# Side-chain swaps in a nanobody against an Spx/MgsR family regulator

Target, an Spx/MgsR family transcriptional regulator from Zoogloeaceae: MPTTIHGIRNCDTMKKTFAWFDGAGVAYQLHDYKKAGVDAATLARWCEKLGWEALVNKRGTTWRRLPPEQQAIADTAAAIALMQAQPSLIRRPVVEFADGGLVVGLDTEAFERHNRGRAQPPAGTPDTPR

Starting binder, a 114-residue nanobody (VHH): QVQLVESGGGLVQVGGSLRLSCVVSGSIGKYYVMGWYRQAPGKRREMVADILSEDVTRYAGSVKGRFTISRDNAKKTSYLQMNNVKPEDTGVYYCRLVSGRIYWGQGTQVTVSS

The predicted pose of the binder on its target:
């Protein structure tokens, strides 16, 4: 089960995320929300682990342009319907690790914790900090 | 104009079965979620089940294994099959639709008697 990075490819935060994983030598697959969408089963799994509040991006123009009734997200079912209809409202990155860990946002400390044992360190540096 | 019409409520004996239906009329978006909530007298409305897609369903712990939610996308209809009903299942059952907005049905009474 390879690490999967979910998001929108042409976003500054995503570019930084790719750079971090590339520099760490950790293989990953990209799931591009714009290209493939996000199915209900995936969103339900993420919401079960994190809560929908952790997944909805309320900081962008897409959110601010929503009608008030769509901004009034009452529960997980409403959040999933909204995120499926408008994937740009899903926070990015969402990183799904091989160990089952799920991290939202560019959180390199969390990335380090979940990637232990997956990166191949350079020869001669068995315990390099960072 | 979107409207939700519940049917199938009524009196059922403990251990019996009942099937609720909810039909959506009007135009709704491509992505929508249907669900069933219930309210007993003096209590808050609580989630019973929802169906996020044909293959993704969720249930309240108190009804797992006894109730089954399903949907027919062509008919824009949701079903709640209630098996092995208990006195605590008594209440008004509301159909809920999320499609851009949240819509509620008028409710249908379910009464479980011994």
């Amino acid at each position: 089960m390879p690490t999967t990075i979910h998001g929108i490819r042409n976003c500054d935060t995503m570019k930084k995320t790719f750079a971090w994983f590339d520099g760490a030598g950790v293989a990953y697959q990209l799931h591009d929300y714009k290209k493939a969408g996000v199915d209900a089963a995936t969103l339900a799994r993420w919401c079960e682990k994190l809560g929908w509040e952790a997944l909805v991006n309320k900081r962008g123009t897409t959110w601010r342009r929503l009608p008030p009734e769509q901004q009034a997200i009452a529960d997980t079912a409403a959040a999933i319907a909204l995120m499926q209809a408008q994937p740009s409202l899903i926070r990015r990155p969402v990183v799904e690790f091989a160990d089952g860990g799920l991290v939202v946002g560019l959180d390199t400390e969390a990335f380090e914790r979940h990637n232990r044992g997956r990166a191949q360190p350079p020869a001669g540096t068995p315990d390099t900090p960072r | 104009q979107v409207q939700l019409v519940e049917s199938g409520g009524g009196l059922v004996q403990v251990g019996g079965s009942l099937r609720l239906s909810c039909v959506v009329s009007g135009s709704i978006g491509k992505y929508y979620v249907m669900g069933w909530y219930r309210q007993a007298p003096g209590k808050r409305r609580e989630m019973v089940a929802d169906i996020l897609s044909e293959d993704v369903t969720r249930y309240a712990g108190s009804v797992k294994g006894r109730f089954t939610i399903s949907r027919d996308n062509a008919k824009k209809t949701s079903y709640l099959q209630m098996n092995n009903v208990k006195p605590e299942d008594t209440g008004v059952y509301y159909c809920r639709l999320v499609s851009g907005r949240i819509y509620w049905g008028q409710g249908t009474q379910v009464t479980v008697s011994s």

The site centers on the target's alanine-rich helical stretch from T76 to A85, the preceding residues from E69 to D75, and a helical patch around A40. At the start, binder R96 forms a salt bridge with target D75, and binder framework residue Y37 hydrogen-bonds to the same aspartate. Numbering is sequential along each chain and follows no antibody scheme.

All structures and binding outcomes here are computed, with no experimental support. Each round edits the best design so far, and its swaps are discarded unless the prediction improves.

## Round 1: Y31R, L52F and G100K

Binder Y31 in CDR1 rests on target Q84 and A85, L52 in CDR2 meets target A77, and G100 in CDR3 grazes target E69 and Q70. The swaps are predicted to make the nanobody bind far worse. No reliable pose emerges, and the loss cannot be assigned to any one swap.

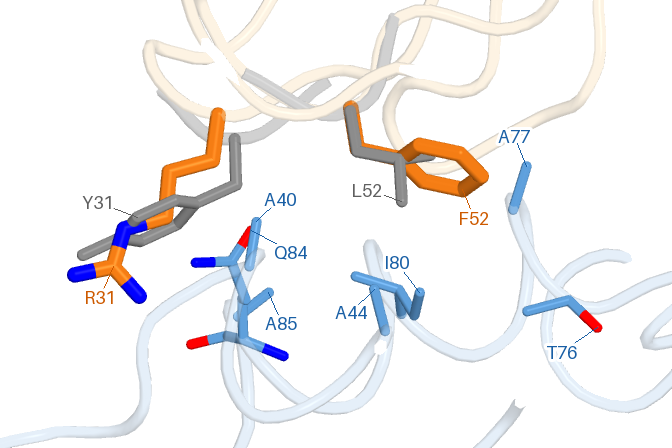
L52F and Y31R are overlaid on the earlier pose near target A77, Q84 and A85, with old side chains gray, new ones orange and target residues blue. The close-ups each come from a single predicted structure, whose polar contacts are dashed; the description keeps to bonds found in a majority of the models.

## Round 2: R58F

Binder R58 in CDR2 lies against target T76. With phenylalanine here, predicted binding improves, and the swap is kept. F58 contacts target A44 as well as T76, while binder L52 gains target I80. An uncharged ring probably suits these methyl-bearing residues better than arginine does.

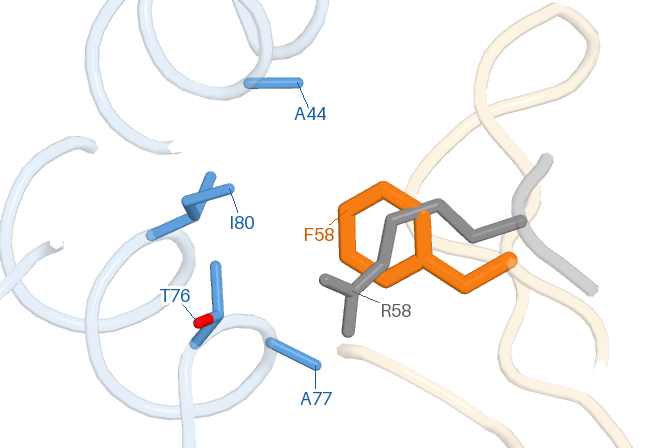
R58F is shown beside target A44, T76, A77 and I80.

## Round 3: Y31T

In the best design so far, binder Y31 contacts target Q84. The modeled swap to threonine appears to impair binding severely. The nanobody has no dependable placement, perhaps because a short, branched side chain cannot cover the surface that tyrosine reaches.

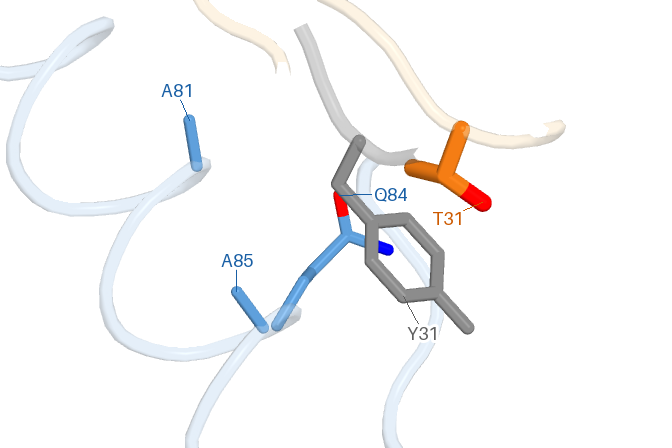
Y31T is shown near target A81, Q84 and A85.

## Round 4: Y31F

This swap removes only the hydroxyl from binder Y31, which leans on target Q84. It is predicted to make binding far worse. F31 still meets target Q84, and binder L52 gains target A40, so the contacts do not explain the loss. The hydroxyl seems to matter, although no hydrogen-bond partner is evident.

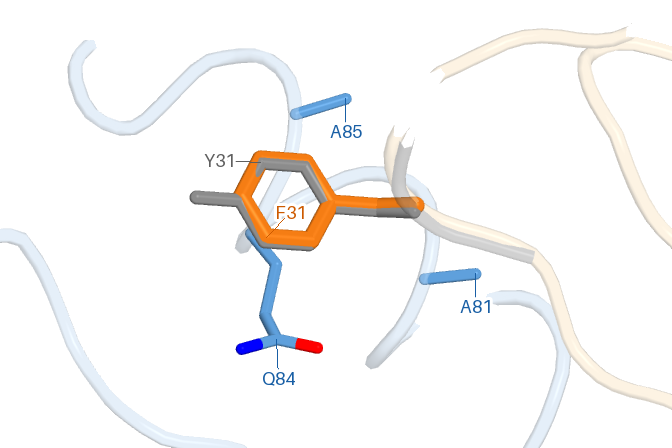
Y31F is shown near target A81, Q84 and A85.

## Round 5: D50Y

Binder D50 in CDR2 touches target A77 and sits near the like charge of target D75. With tyrosine here, computed binding worsens. Y50 retains the A77 contact, and binder V33 gains target A81. Any relief of charge repulsion may be outweighed by the cost of fitting a large ring.

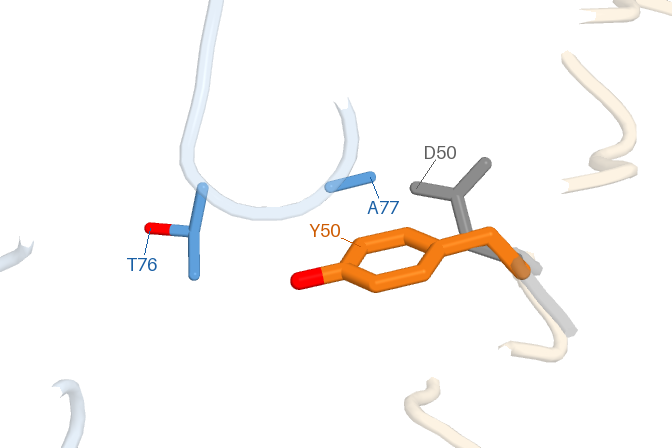
D50Y is shown beside target T76 and A77.

## Round 6: V56W

Binder V56 in CDR2 sits against target A40 and A41. When modeled, tryptophan appears to impair binding greatly. No convincing pose remains, which suggests that there is too little room for an indole against these alanines.

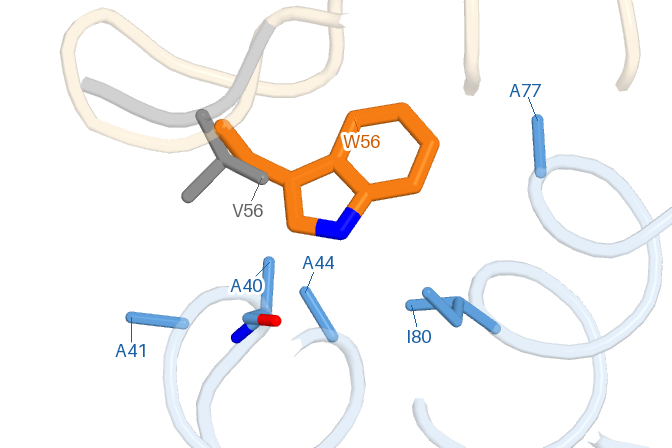
V56W is overlaid on the earlier pose near target A40, A41 and A44.

## Round 7: V98L

Binder V98 in CDR3 contacts target A78. Leucine is expected to make the nanobody bind far worse. The pose becomes uncertain even though the side chain stays hydrophobic, so leucine's extra reach may crowd the target helix.

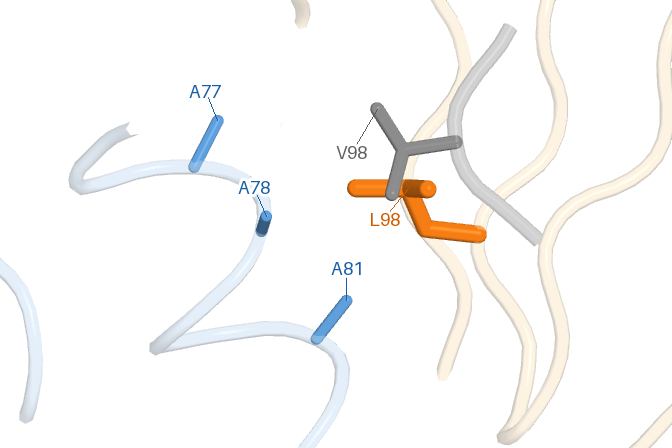
V98L is shown beside target A77, A78 and A81.

## Round 8: D50Q, L52V and V56N

In the binder's CDR2, D50 meets target A77 near D75, L52 meets target I80, and V56 covers target A40 and A41. With all three swapped, predicted binding worsens sharply. The nanobody cannot be placed reliably. Reduced nonpolar packing is a plausible cause, but the effects are not separable.

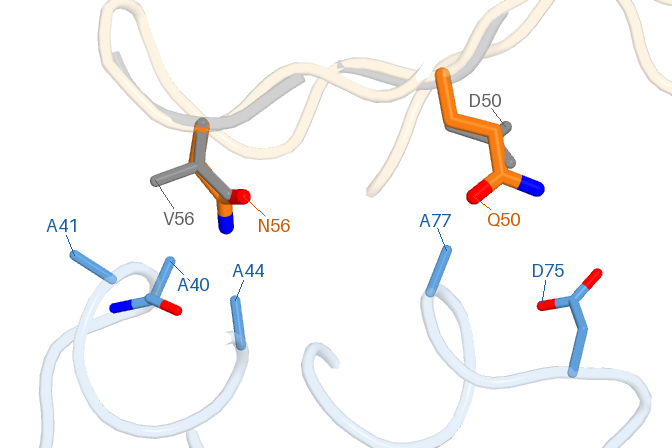
V56N and D50Q are overlaid on the earlier pose near target A40, A41, D75 and A77.

## Round 9: Y31M, V33G and R96Y

Binder Y31 and V33 in CDR1 touch target Q84 and A77, respectively, while R96 in CDR3 pairs with target D75. The modeled combination appears to impair binding severely and yields no trustworthy pose. Tyrosine cannot form the salt bridge, though either CDR1 swap could also be responsible.

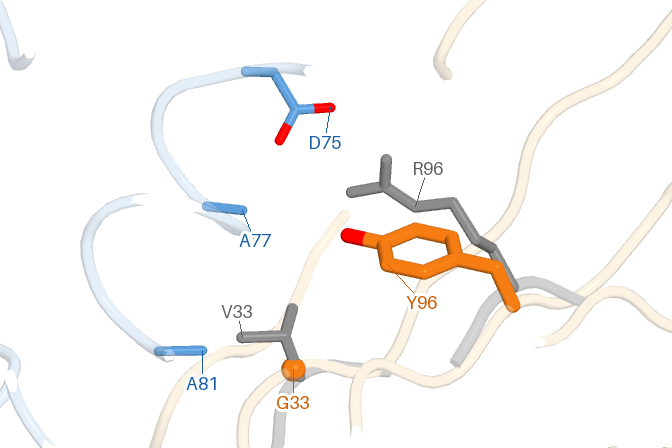
R96Y and V33G are overlaid on the earlier pose near target D75, A77 and A81.

## Round 10: G100Y

Binder G100 only brushes target Q70. Tyrosine is predicted to make the nanobody bind far worse. No settled pose results, possibly because CDR3 needs glycine's backbone freedom or lacks space for a ring.

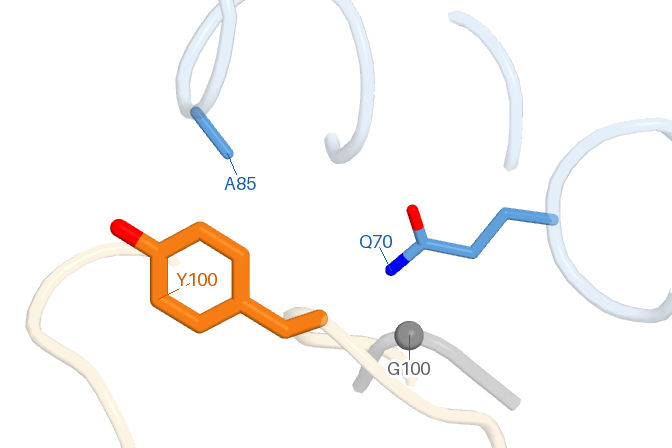
G100Y is shown with target Q70 and A85.

## Round 11: L52P

Binder L52 lies against target I80. With proline here, computed binding worsens greatly, and the pose is unresolved. Proline restricts the backbone and removes an amide hydrogen, which may distort CDR2.

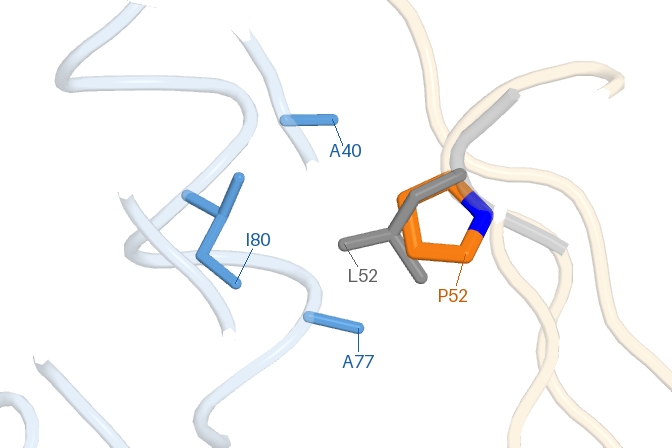
L52P is overlaid on the earlier pose near target A40, A77 and I80.

## Round 12: D50L, G100R and R101H

Binder D50 contacts target A77 close to D75, while binder G100 and R101 skim target Q70 and E69, respectively. Modeled together, the swaps appear to impair binding severely, leaving no credible pose. Losing the glycine may contribute, as in round 10, but that swap is not isolated here.

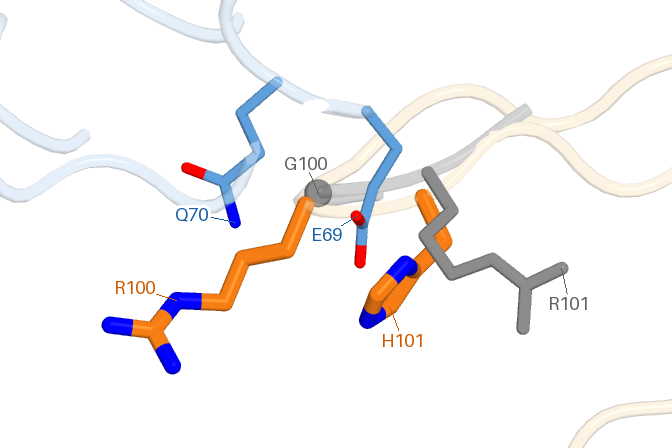
R101H and G100R are overlaid on the earlier pose near target E69 and Q70.

## Round 13: I102Y

Binder I102 in CDR3 makes only glancing contact with target A74. Tyrosine is predicted to make the nanobody bind better, and it joins F58 in the best design so far.

Y102 hydrogen-bonds to the backbone of target A74 and rests against A74 and A78. Binder L52 also gains target A40 and A81, and binder F58 gains target A77. Tyrosine probably suits this spot because small alanines let a ring approach while leaving the loop backbone accessible.

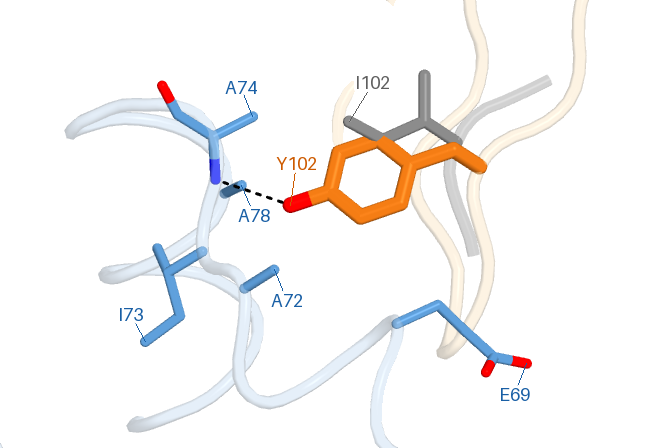
I102Y is shown beside target E69, A72, A74 and A78.

## Round 14: L52T, F58M and S99N

Binder L52 now touches target A40, A77, I80 and A81, and binder F58 covers target T76, A77 and I80. S99 in CDR3 has no consistent target contact. With the three swaps, predicted binding improves, and all are carried forward.

T52 retains target A40, M58 retains target I80, and N99 grazes target A81. Binder E54 now rests on target A40 and hydrogen-bonds to its backbone and to target Q84. Binder D50 is no longer close to target D75. CDR2 may settle differently, trading some packing for better polar interactions, but no single swap can be credited.

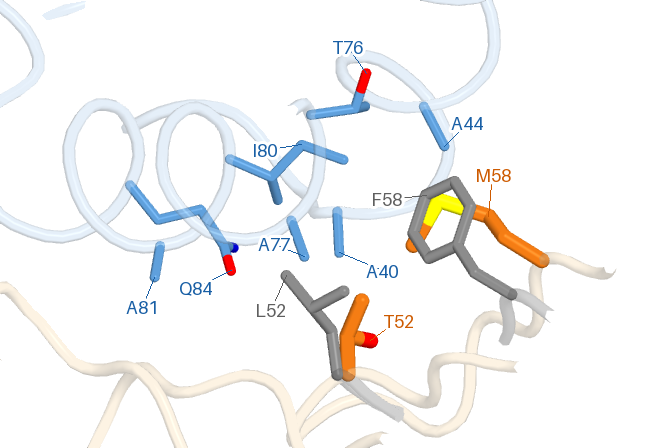
L52T and F58M are shown near target A40, T76, A77 and I80.

## Round 15: V98I

Binder V98 now sits on target A77 and A78. The modeled isoleucine appears to impair binding. Both contacts persist, and binder G100 gains a backbone hydrogen bond to target Q70, so the contacts offer no explanation. Taken with V98L, the result suggests a space sized for valine.

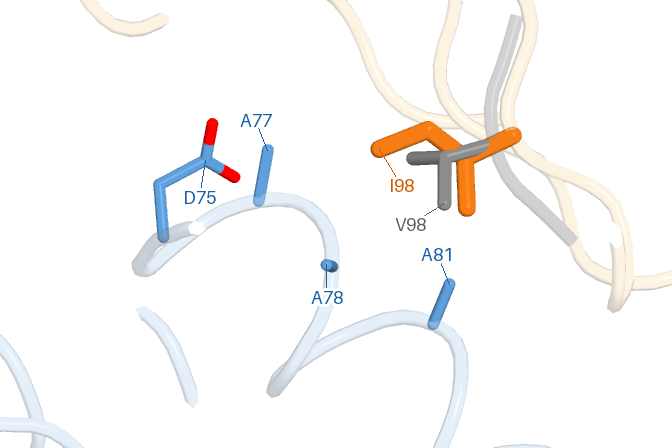
V98I is shown beside target D75, A77, A78 and A81.

## Round 16: Y31N, Y32M and E54N

Binder Y31 contacts target Q84 and A85, its CDR1 neighbor Y32 brushes target A81, and binder E54 hydrogen-bonds to target Q84 and the A40 backbone. The swaps are expected to make binding far worse. No reliable pose is found, perhaps because both partners of target Q84 change at once.

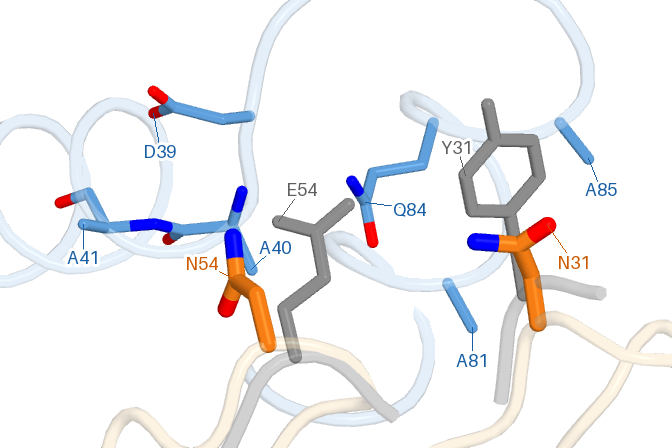
E54N and Y31N are overlaid on the earlier pose near target A40, Q84 and A85.

## Round 17: Y102I

Binder Y102 lies on target A74 and A78, hydrogen-bonds to the backbone of target A72 and A74, and makes a backbone hydrogen bond with target E69. On the return to isoleucine, computed binding worsens. I102 scarcely reaches target A74, binder D50 and V98 lose their packing against target A77, and binder R101 loses its packing against target E69. The tyrosine therefore seems to help seat other residues too.

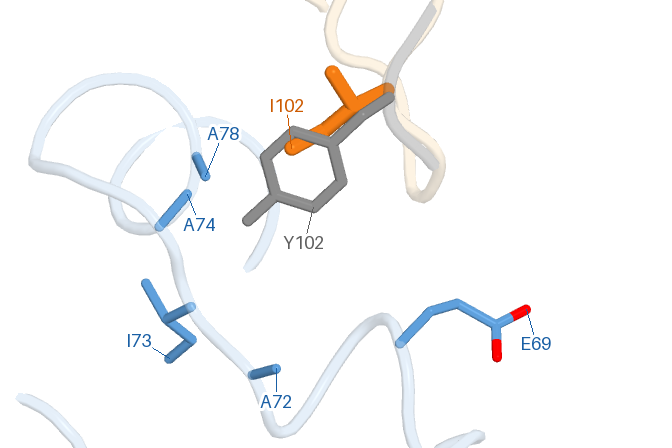
Y102I is shown beside target E69, A72, A74 and A78.

## The final design

The best design overall comes from round 14: QVQLVESGGGLVQVGGSLRLSCVVSGSIGKYYVMGWYRQAPGKRREMVADITSEDVTMYAGSVKGRFTISRDNAKKTSYLQMNNVKPEDTGVYYCRLVNGRYYWGQGTQVTVSS

It differs from the start by L52T, R58M, S99N and I102Y. It is predicted to bind far better than the starting nanobody, with a confidently modeled interface.

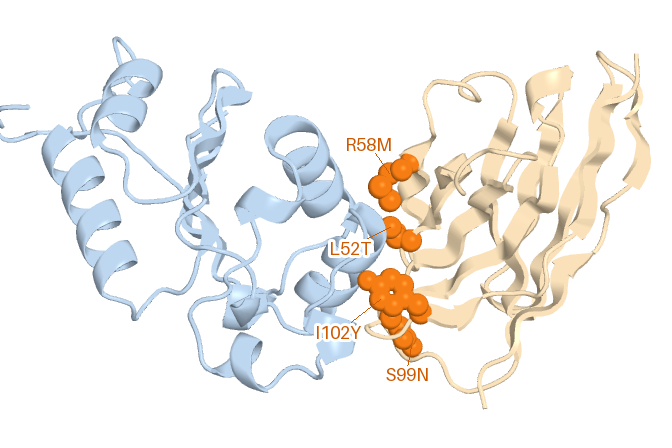
The final complex shows the target in pale blue and the binder in pale orange, with the side chains changed by L52T, R58M, S99N and I102Y as orange spheres.

## What this target wants from a binder

The predictions favor modest side chains against the target's alanine-rich helices. Binder V33 and V98 cover target A77 and A78, binder T52 and V56 cover target A40 and A41, and binder M58 meets target I80. At binder position 58, nonpolar phenylalanine is preferred to arginine, while methionine is supported only alongside T52 and N99.

Around this packing, the favored design matches the target's polar groups. Binder R96 and Y37 engage target D75, binder R101 forms a salt bridge with target E69, and binder E54 links target Q84 with the A40 backbone. Single swaps support tyrosine at binder position 102, where it bonds to the target's loop backbone, and at 31, where even phenylalanine falls far short.

The predictions disfavor tryptophan at binder position 56, larger replacements for V98 or G100, and proline at 52. They also disfavor tyrosine at 50, even though it removes a like-charge pairing. On this surface, added bulk seems useful mainly where there is room for it and a hydrogen-bond partner within reach.